# Nanobody design against GemA

The target is the GemA protein, or possibly one domain of it. The site is largely helical, with a loop and several basic side chains bordering a tryptophan-rich hydrophobic patch.

Target sequence: MRYTKPKLIQLIHIAKSQFSMDEVSYRAMLERLTGKTSTKQMTITELMKVQTEMENKGFKNTAKGRHSPATAKAKVKSNIAHKIRATWINMAKQGLVRDSSETALNAWVRGIANPILARQNKPLALNVAALDDKMASLVLERLKKWQARGEK

Starting nanobody (VHH): QGQLVESGGGLVQPGGSLRLSCADAGDISGLNAMAWYRQAPGKERELVARIPRHFRDYYADFVKGRFTISRDNAKSTLYLQMNSLKPEDTAMYYCARARDADDDDDDYAYWGQGTRVTVSA

Nothing here is measured: all structures and effects on binding are model predictions. Residues are numbered sequentially along each chain, without an antibody numbering scheme.

At the start, the nanobody's CDR2 places Phe55 among GemA's Trp88, Met91, Val97, Trp108, Leu143 and Trp146. Its neighbours His54 and Arg56 pair backbones with target Arg98 and Leu96, while the acidic CDR3 forms salt bridges to target Lys145 and Arg149.

Each mutant is built on and compared with the reference, the best design so far. Substitutions are always in the nanobody, and their contact partners are in GemA.

## CDR3 and the helix around Trp146

Asp104 to Val is predicted to improve binding. A salt bridge to Lys145 gives way to packing against Arg142, Lys145 and Trp146, plus a backbone hydrogen bond to Arg149. Lysine and arginine have long hydrocarbon stems, which probably suit a small nonpolar partner. This mutant becomes the reference.

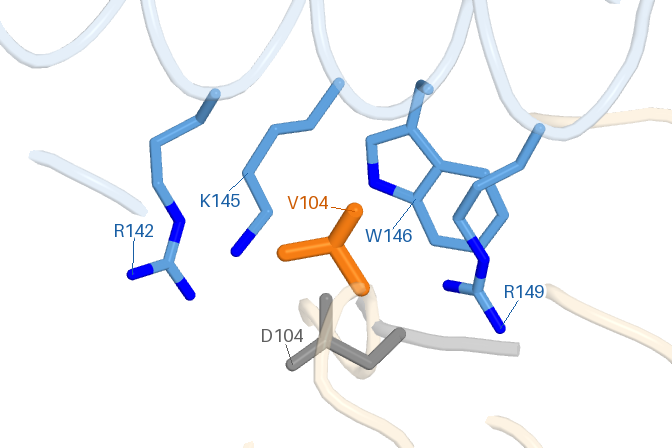
Asp104 to Val, with the old side chain gray, the new one orange, and target Arg142, Lys145, Trp146 and Arg149 blue. The close-ups each come from a single predicted structure, whose polar contacts are dashed; some don't hold up in repeat predictions, and the text doesn't count them.

Asp105 to Leu scores below the reference. The aspartate, which now bridges to Arg142 and Lys145, is replaced by a side chain lying against Trp146 and Arg149. The pose shifts and nanobody Val104 loses most of its new contacts, a cost that may outweigh the added packing.

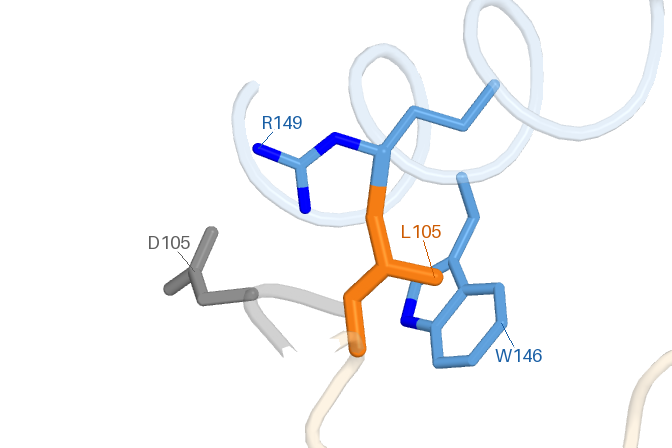
Asp105 to Leu near target Trp146 and Arg149, with the old binder overlaid on the new pose.

Combining His54 to Phe in CDR2 with Val104 to Asp and Asp105 to Phe comes out behind in the prediction. Phe54 keeps the histidine's contacts, and Asp104 trades packing for its old salt bridge. Phe105 rests on Arg149, but the salt bridges from nanobody positions 105 and 106 disappear. The contact changes point to CDR3, though no substitution is isolated.

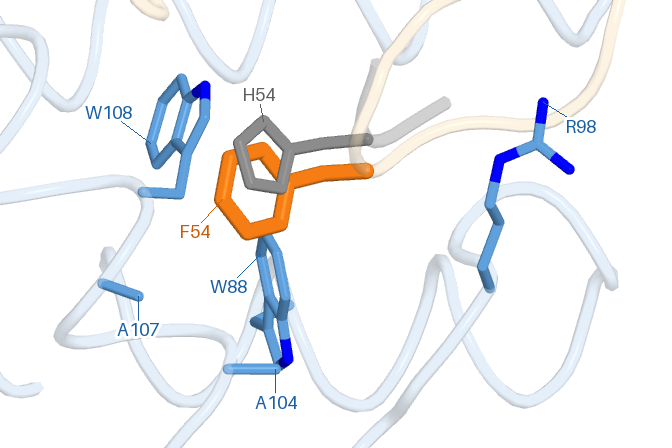
His54 to Phe among target Trp88, Arg98, Ala107 and Trp108.

With only His54 to Phe and Val104 to Asp, the mutant also scores below the reference. The valine's packing is gone, Phe54 misses Trp88, and nanobody Asp106 loses its salt bridge to Arg149. Undoing the earlier gain at 104 could be explanation enough.

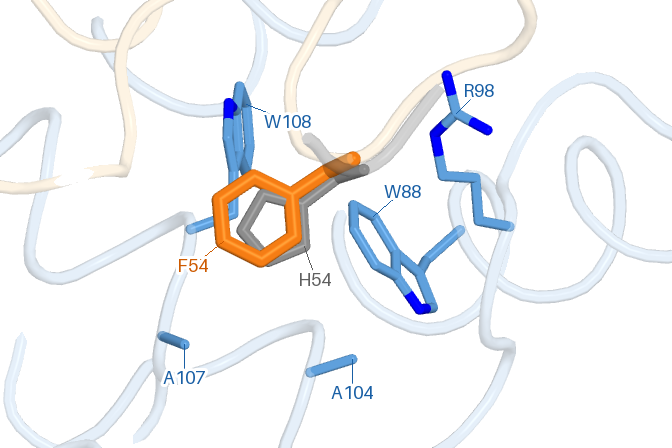
His54 to Phe in the double mutant, beside target Trp88, Arg98, Ala107 and Trp108.

Asp103 to Leu comes out about level, so the reference stands. Leucine keeps the contact with Trp146 but drops a backbone hydrogen bond to Arg149. Elsewhere in the nanobody, Arg50 reaches target Trp146 while Val104 loses contacts, and these changes may cancel.

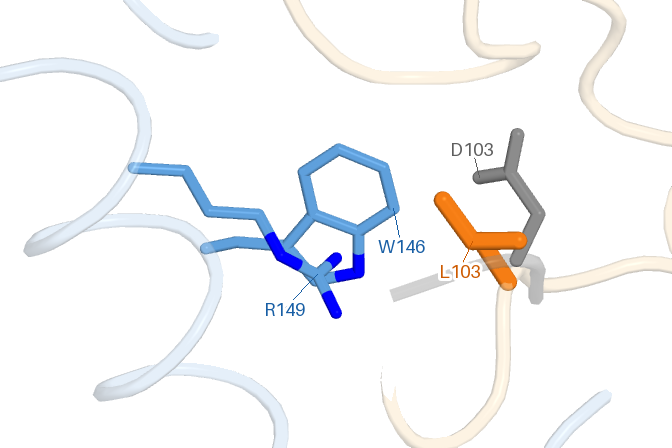
Asp103 to Leu beside target Trp146 and Arg149.

Asp105 to Ser with Asp106 to Glu leaves the prediction essentially unchanged and is not kept. Serine gives up the salt bridges to Arg142 and Lys145, and glutamate only grazes Arg149, to which Asp106 bridges. These charge pairs seem to add little overall, as is common where water competes for them.

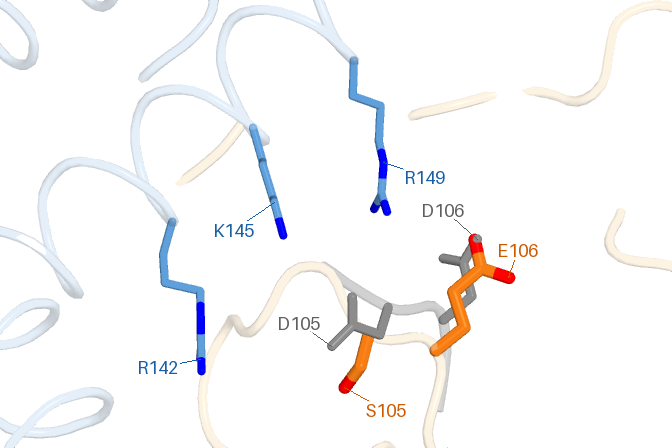
Asp105 to Ser and Asp106 to Glu, with target Arg142, Lys145 and Arg149.

Asp102 to Gly with Asp105 to Leu comes out ahead in the prediction. Glycine surrenders contacts with Ile112, Arg142 and Trp146 and merely brushes Gly111. In the shifted pose, Leu105 lies across Lys145, Trp146 and Arg149. The backbone of nanobody Asp103 gains hydrogen bonds to target Trp108 and Trp146, and nanobody Arg50 meets Trp146, although Val104 again loses contacts.

Since Leu105 alone scores below the same reference, glycine makes the difference here, perhaps by letting the loop settle differently. Both substitutions enter the reference.

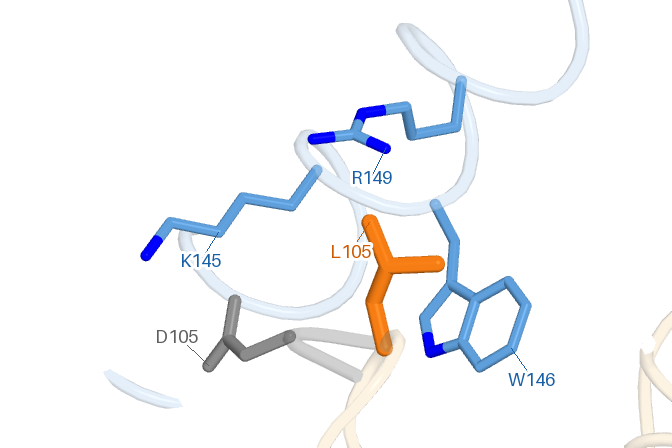
Asp105 to Leu with target Lys145, Trp146 and Arg149, the old binder overlaid on the new pose.

Asp103 to Val is predicted to impair binding severely. The aspartate's backbone bonds to Trp108 and Trp146, but the mutant cannot be placed reliably, so its contacts are unknown. Leucine is tolerated here in the earlier loop, suggesting that either valine's branching near the backbone or the rearranged loop's stricter needs are responsible.

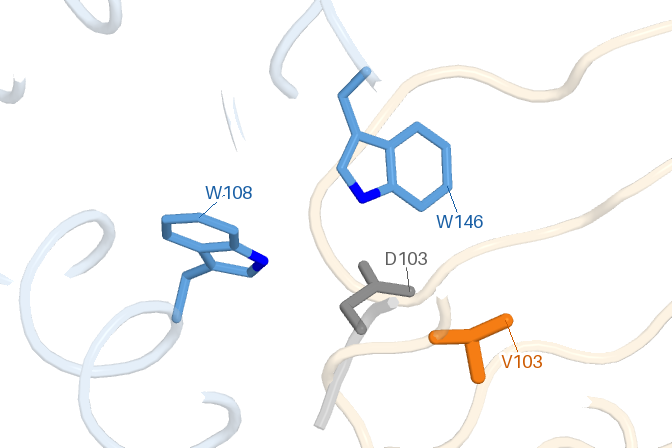
Asp103 to Val overlaid on the reference pose, with target Trp108 and Trp146.

## CDR2 and the hydrophobic patch

His54 to Met and Asp57 to Val, together with Tyr110 to Thr in CDR3, score far below the reference. Met54 keeps the backbone pairing and touches Trp88, Ala104 and Trp108, but Val57 loses the salt bridge to Arg98. Position 110 has no stable contact either way. The pose moves, and nanobody Asp103 loses its bond to Trp108. Any of the substitutions could contribute.

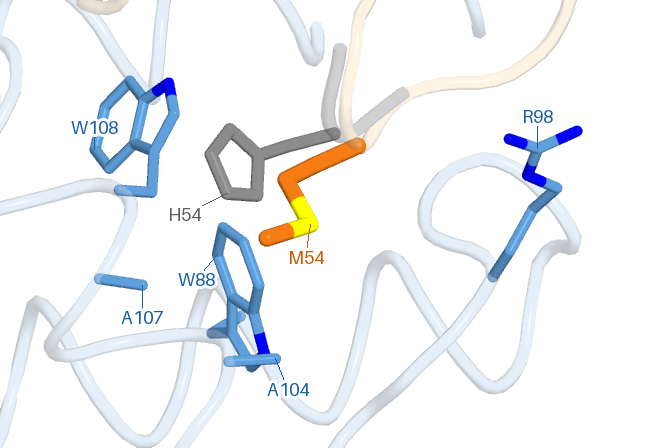
His54 to Met among target Trp88, Arg98, Ala104 and Trp108.

A mutant carrying Phe55 to Val, Arg56 to Tyr and Leu105 to Trp falls far behind in the prediction. No dependable complex emerges. Valine is probably too small to fill the phenylalanine's place, but Arg56's contacts with Leu96 and Gly150 and the packing of Leu105 are also at stake.

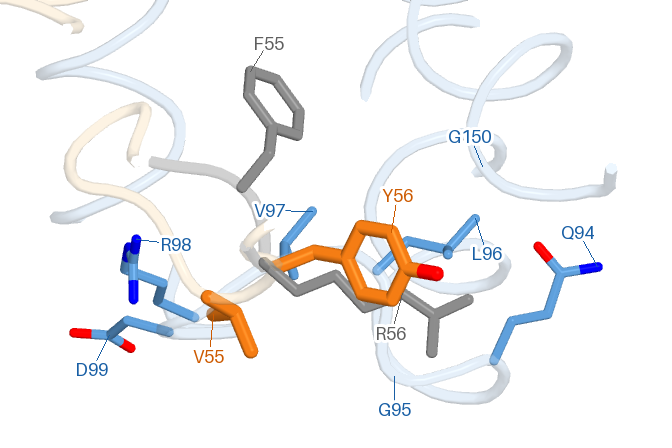
Phe55 to Val and Arg56 to Tyr overlaid on the reference pose, near target Leu96, Val97, Arg98 and Gly150.

Together, Asp27 to Gly in CDR1, Phe55 to Leu, and Arg99 to Ser in CDR3 are predicted to impair binding greatly. The pose is again uncertain. Of the replaced residues, only Phe55 steadily contacts GemA, which suggests that leucine cannot stand in for its ring. Indirect effects from the other two remain possible.

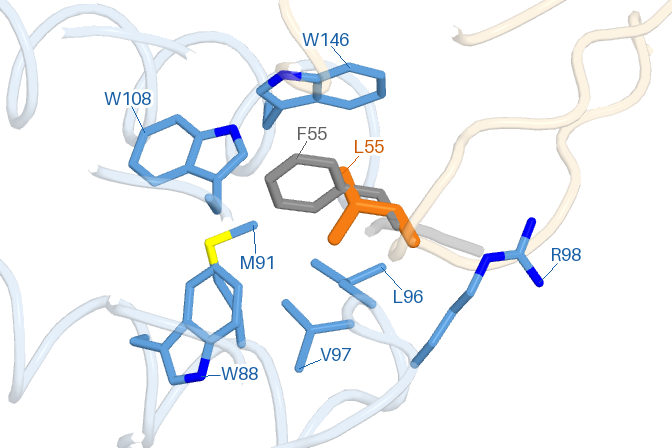
Phe55 to Leu overlaid on the reference pose, among target Trp88, Met91, Val97, Trp108 and Trp146.

Ile28 to Asp in CDR1 with Phe55 to Asp also scores far below the reference, with no reliable placement. Ile28 has no lasting target contact to lose. Putting a charge into the hydrophobic patch is the likelier cause, though it is not tested alone.

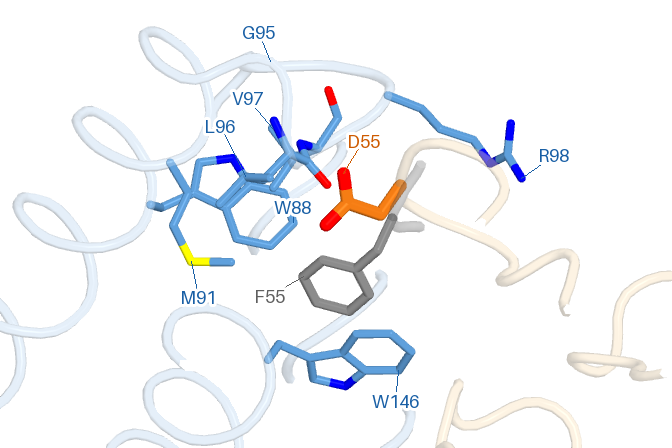
Phe55 to Asp overlaid on the reference pose, among target Trp88, Met91, Val97 and Trp146.

## The loops around the patch

Leu105 to Phe, in CDR3, comes out far behind in the prediction. The ring meets the same Lys145, Trp146 and Arg149, while nanobody Val104 loses Arg142. Its bulk may crowd the loop, but the contacts do not explain so large a drop.

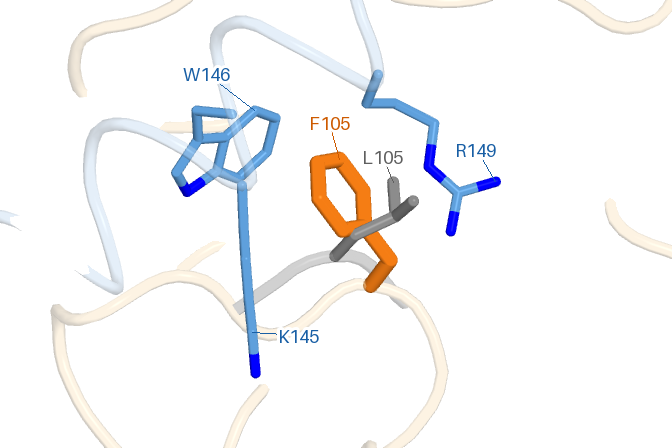
Leu105 to Phe with target Lys145, Trp146 and Arg149, the old binder overlaid on the new pose.

Asp106 to Glu is predicted to impair binding. The longer side chain gains a salt bridge to Arg149 where aspartate now has no stable partner. However, the pose shifts, and nanobody Arg50, Asp103 and Val104 lose contacts with target Trp146, Trp108 and Arg142, respectively. The new charge pair apparently does not repay those losses.

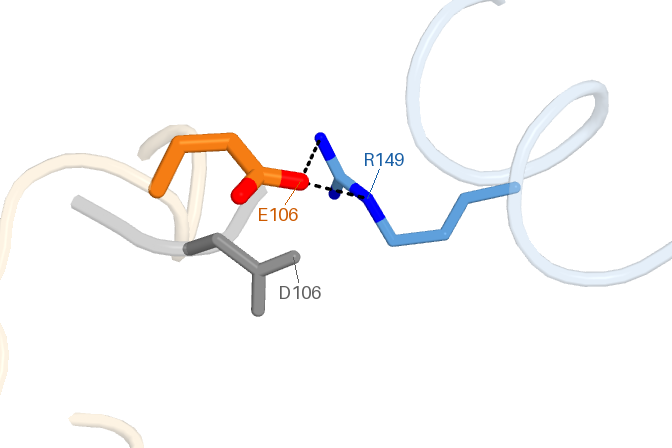
Asp106 to Glu beside target Arg149, with the old binder overlaid on the new pose.

Pairing Asp27 to Asn with Gly102 to Lys scores below the reference. Position 27 still makes no steady contact, while Lys102 presses against Gly111. In the altered pose, nanobody Asp103 exchanges its backbone hydrogen bonds for packing against Trp146, and Val104 leaves Arg142. A side chain at 102 may obstruct the arrangement that glycine allows.

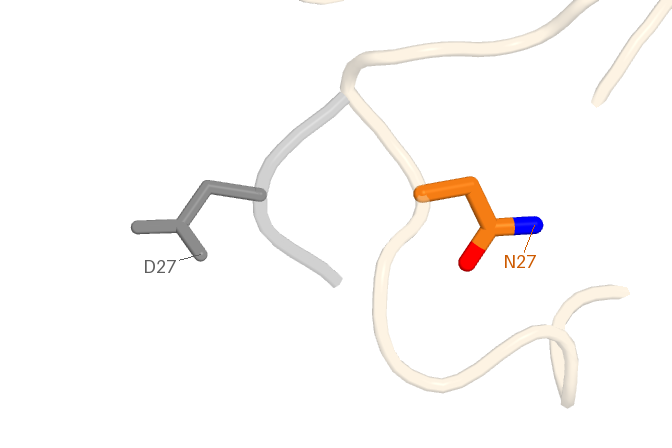
Asp27 to Asn, with the old binder overlaid on the new pose and no target residue near enough to draw.

Ala33 to Met in CDR1, with Asp100 to Tyr and Ala101 to Val in CDR3, scores above the reference. The old residues hardly engage GemA. Now Met33 reaches Trp146, Tyr100 sits against Ser20 and Pro115 and hydrogen-bonds to Arg119, and Val101 skims Ser17 and Gly111. Nanobody His54 and Asp103 also gain packing. The broader interface plausibly explains the gain, though no single substitution can be credited. All three are carried forward.

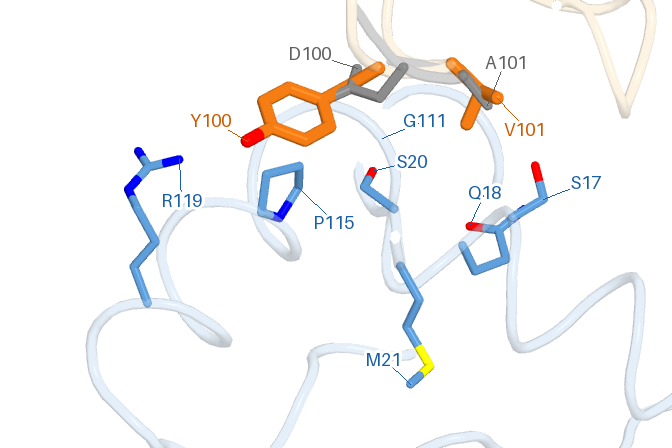
Asp100 to Tyr and Ala101 to Val, with target Ser17, Ser20, Gly111, Pro115 and Arg119.

His54 to Leu, in CDR2, is predicted to impair binding sharply. Leucine retains the Arg98 backbone pairing and the Trp108 contact but loses Trp88 and Ala107. Histidine's flat, polar ring may fit this spot better than a branched aliphatic group.

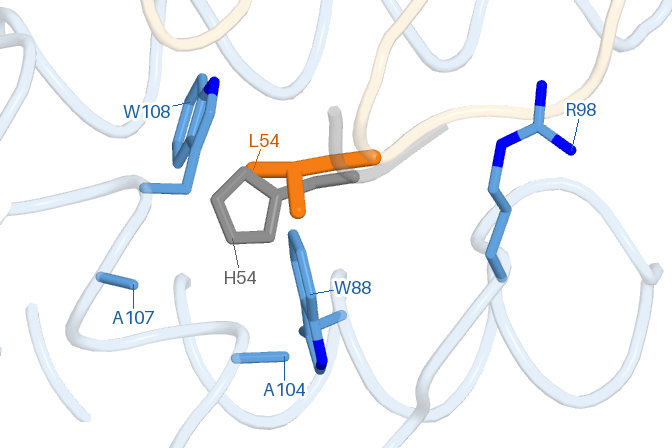
His54 to Leu among target Trp88, Arg98, Ala107 and Trp108.

Gly102 to Asp, restoring the starting residue, comes out behind in the prediction. Where glycine only brushes Gly111 and Ile112, aspartate lies against Trp108 and Gly111, and nanobody His54 loses Ala107. As with lysine, a charged side chain seems hard to accommodate in this version of CDR3.

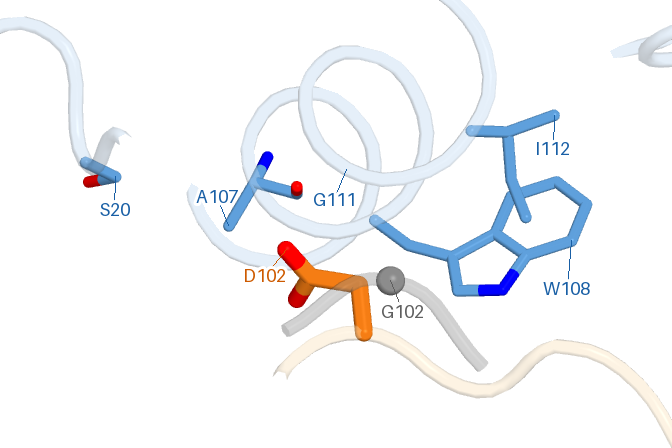
Gly102 to Asp near target Ala107, Trp108, Gly111 and Ile112.

## The whole interface

The best design carries Ala33 to Met, Asp100 to Tyr, Ala101 to Val, Asp102 to Gly, Asp104 to Val and Asp105 to Leu. It scores far above the start, and its interface is predicted with confidence.

Final nanobody: QGQLVESGGGLVQPGGSLRLSCADAGDISGLNMMAWYRQAPGKERELVARIPRHFRDYYADFVKGRFTISRDNAKSTLYLQMNSLKPEDTAMYYCARARYVGDVLDDYAYWGQGTRVTVSA

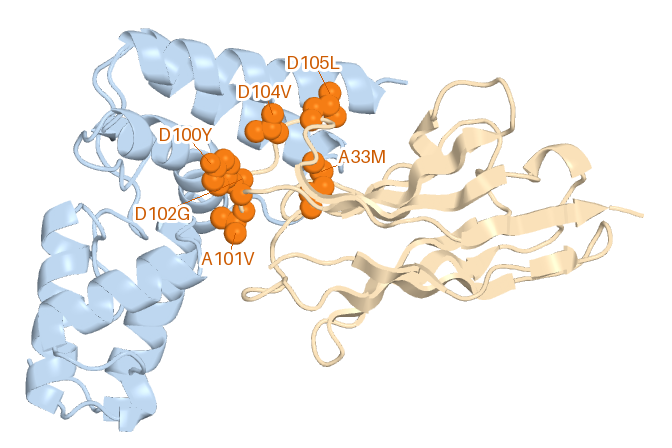
The final complex, with GemA pale blue, the nanobody pale orange, and side chains that differ from the start as orange spheres.

The predictions favor an intact CDR2: aromatic Phe55 in the hydrophobic patch, His54 beside it, backbone pairing with target Leu96 and Arg98, and acidic Asp57 facing Arg98. In CDR3 they favor Asp103, a small nonpolar residue at 104, and Leu105 when accompanied by Gly102. Met33, Tyr100 and Val101 are favored as a group that widens the contact surface.

They disfavor every tested mutant that replaces nanobody His54 or Phe55, along with aromatics at 105, valine at 103 and charged residues at 102 in the rearranged loop. Although GemA's helix around Trp146 is basic, the predictions reward well-fitted nonpolar packing and backbone hydrogen bonds there more than extra salt bridges.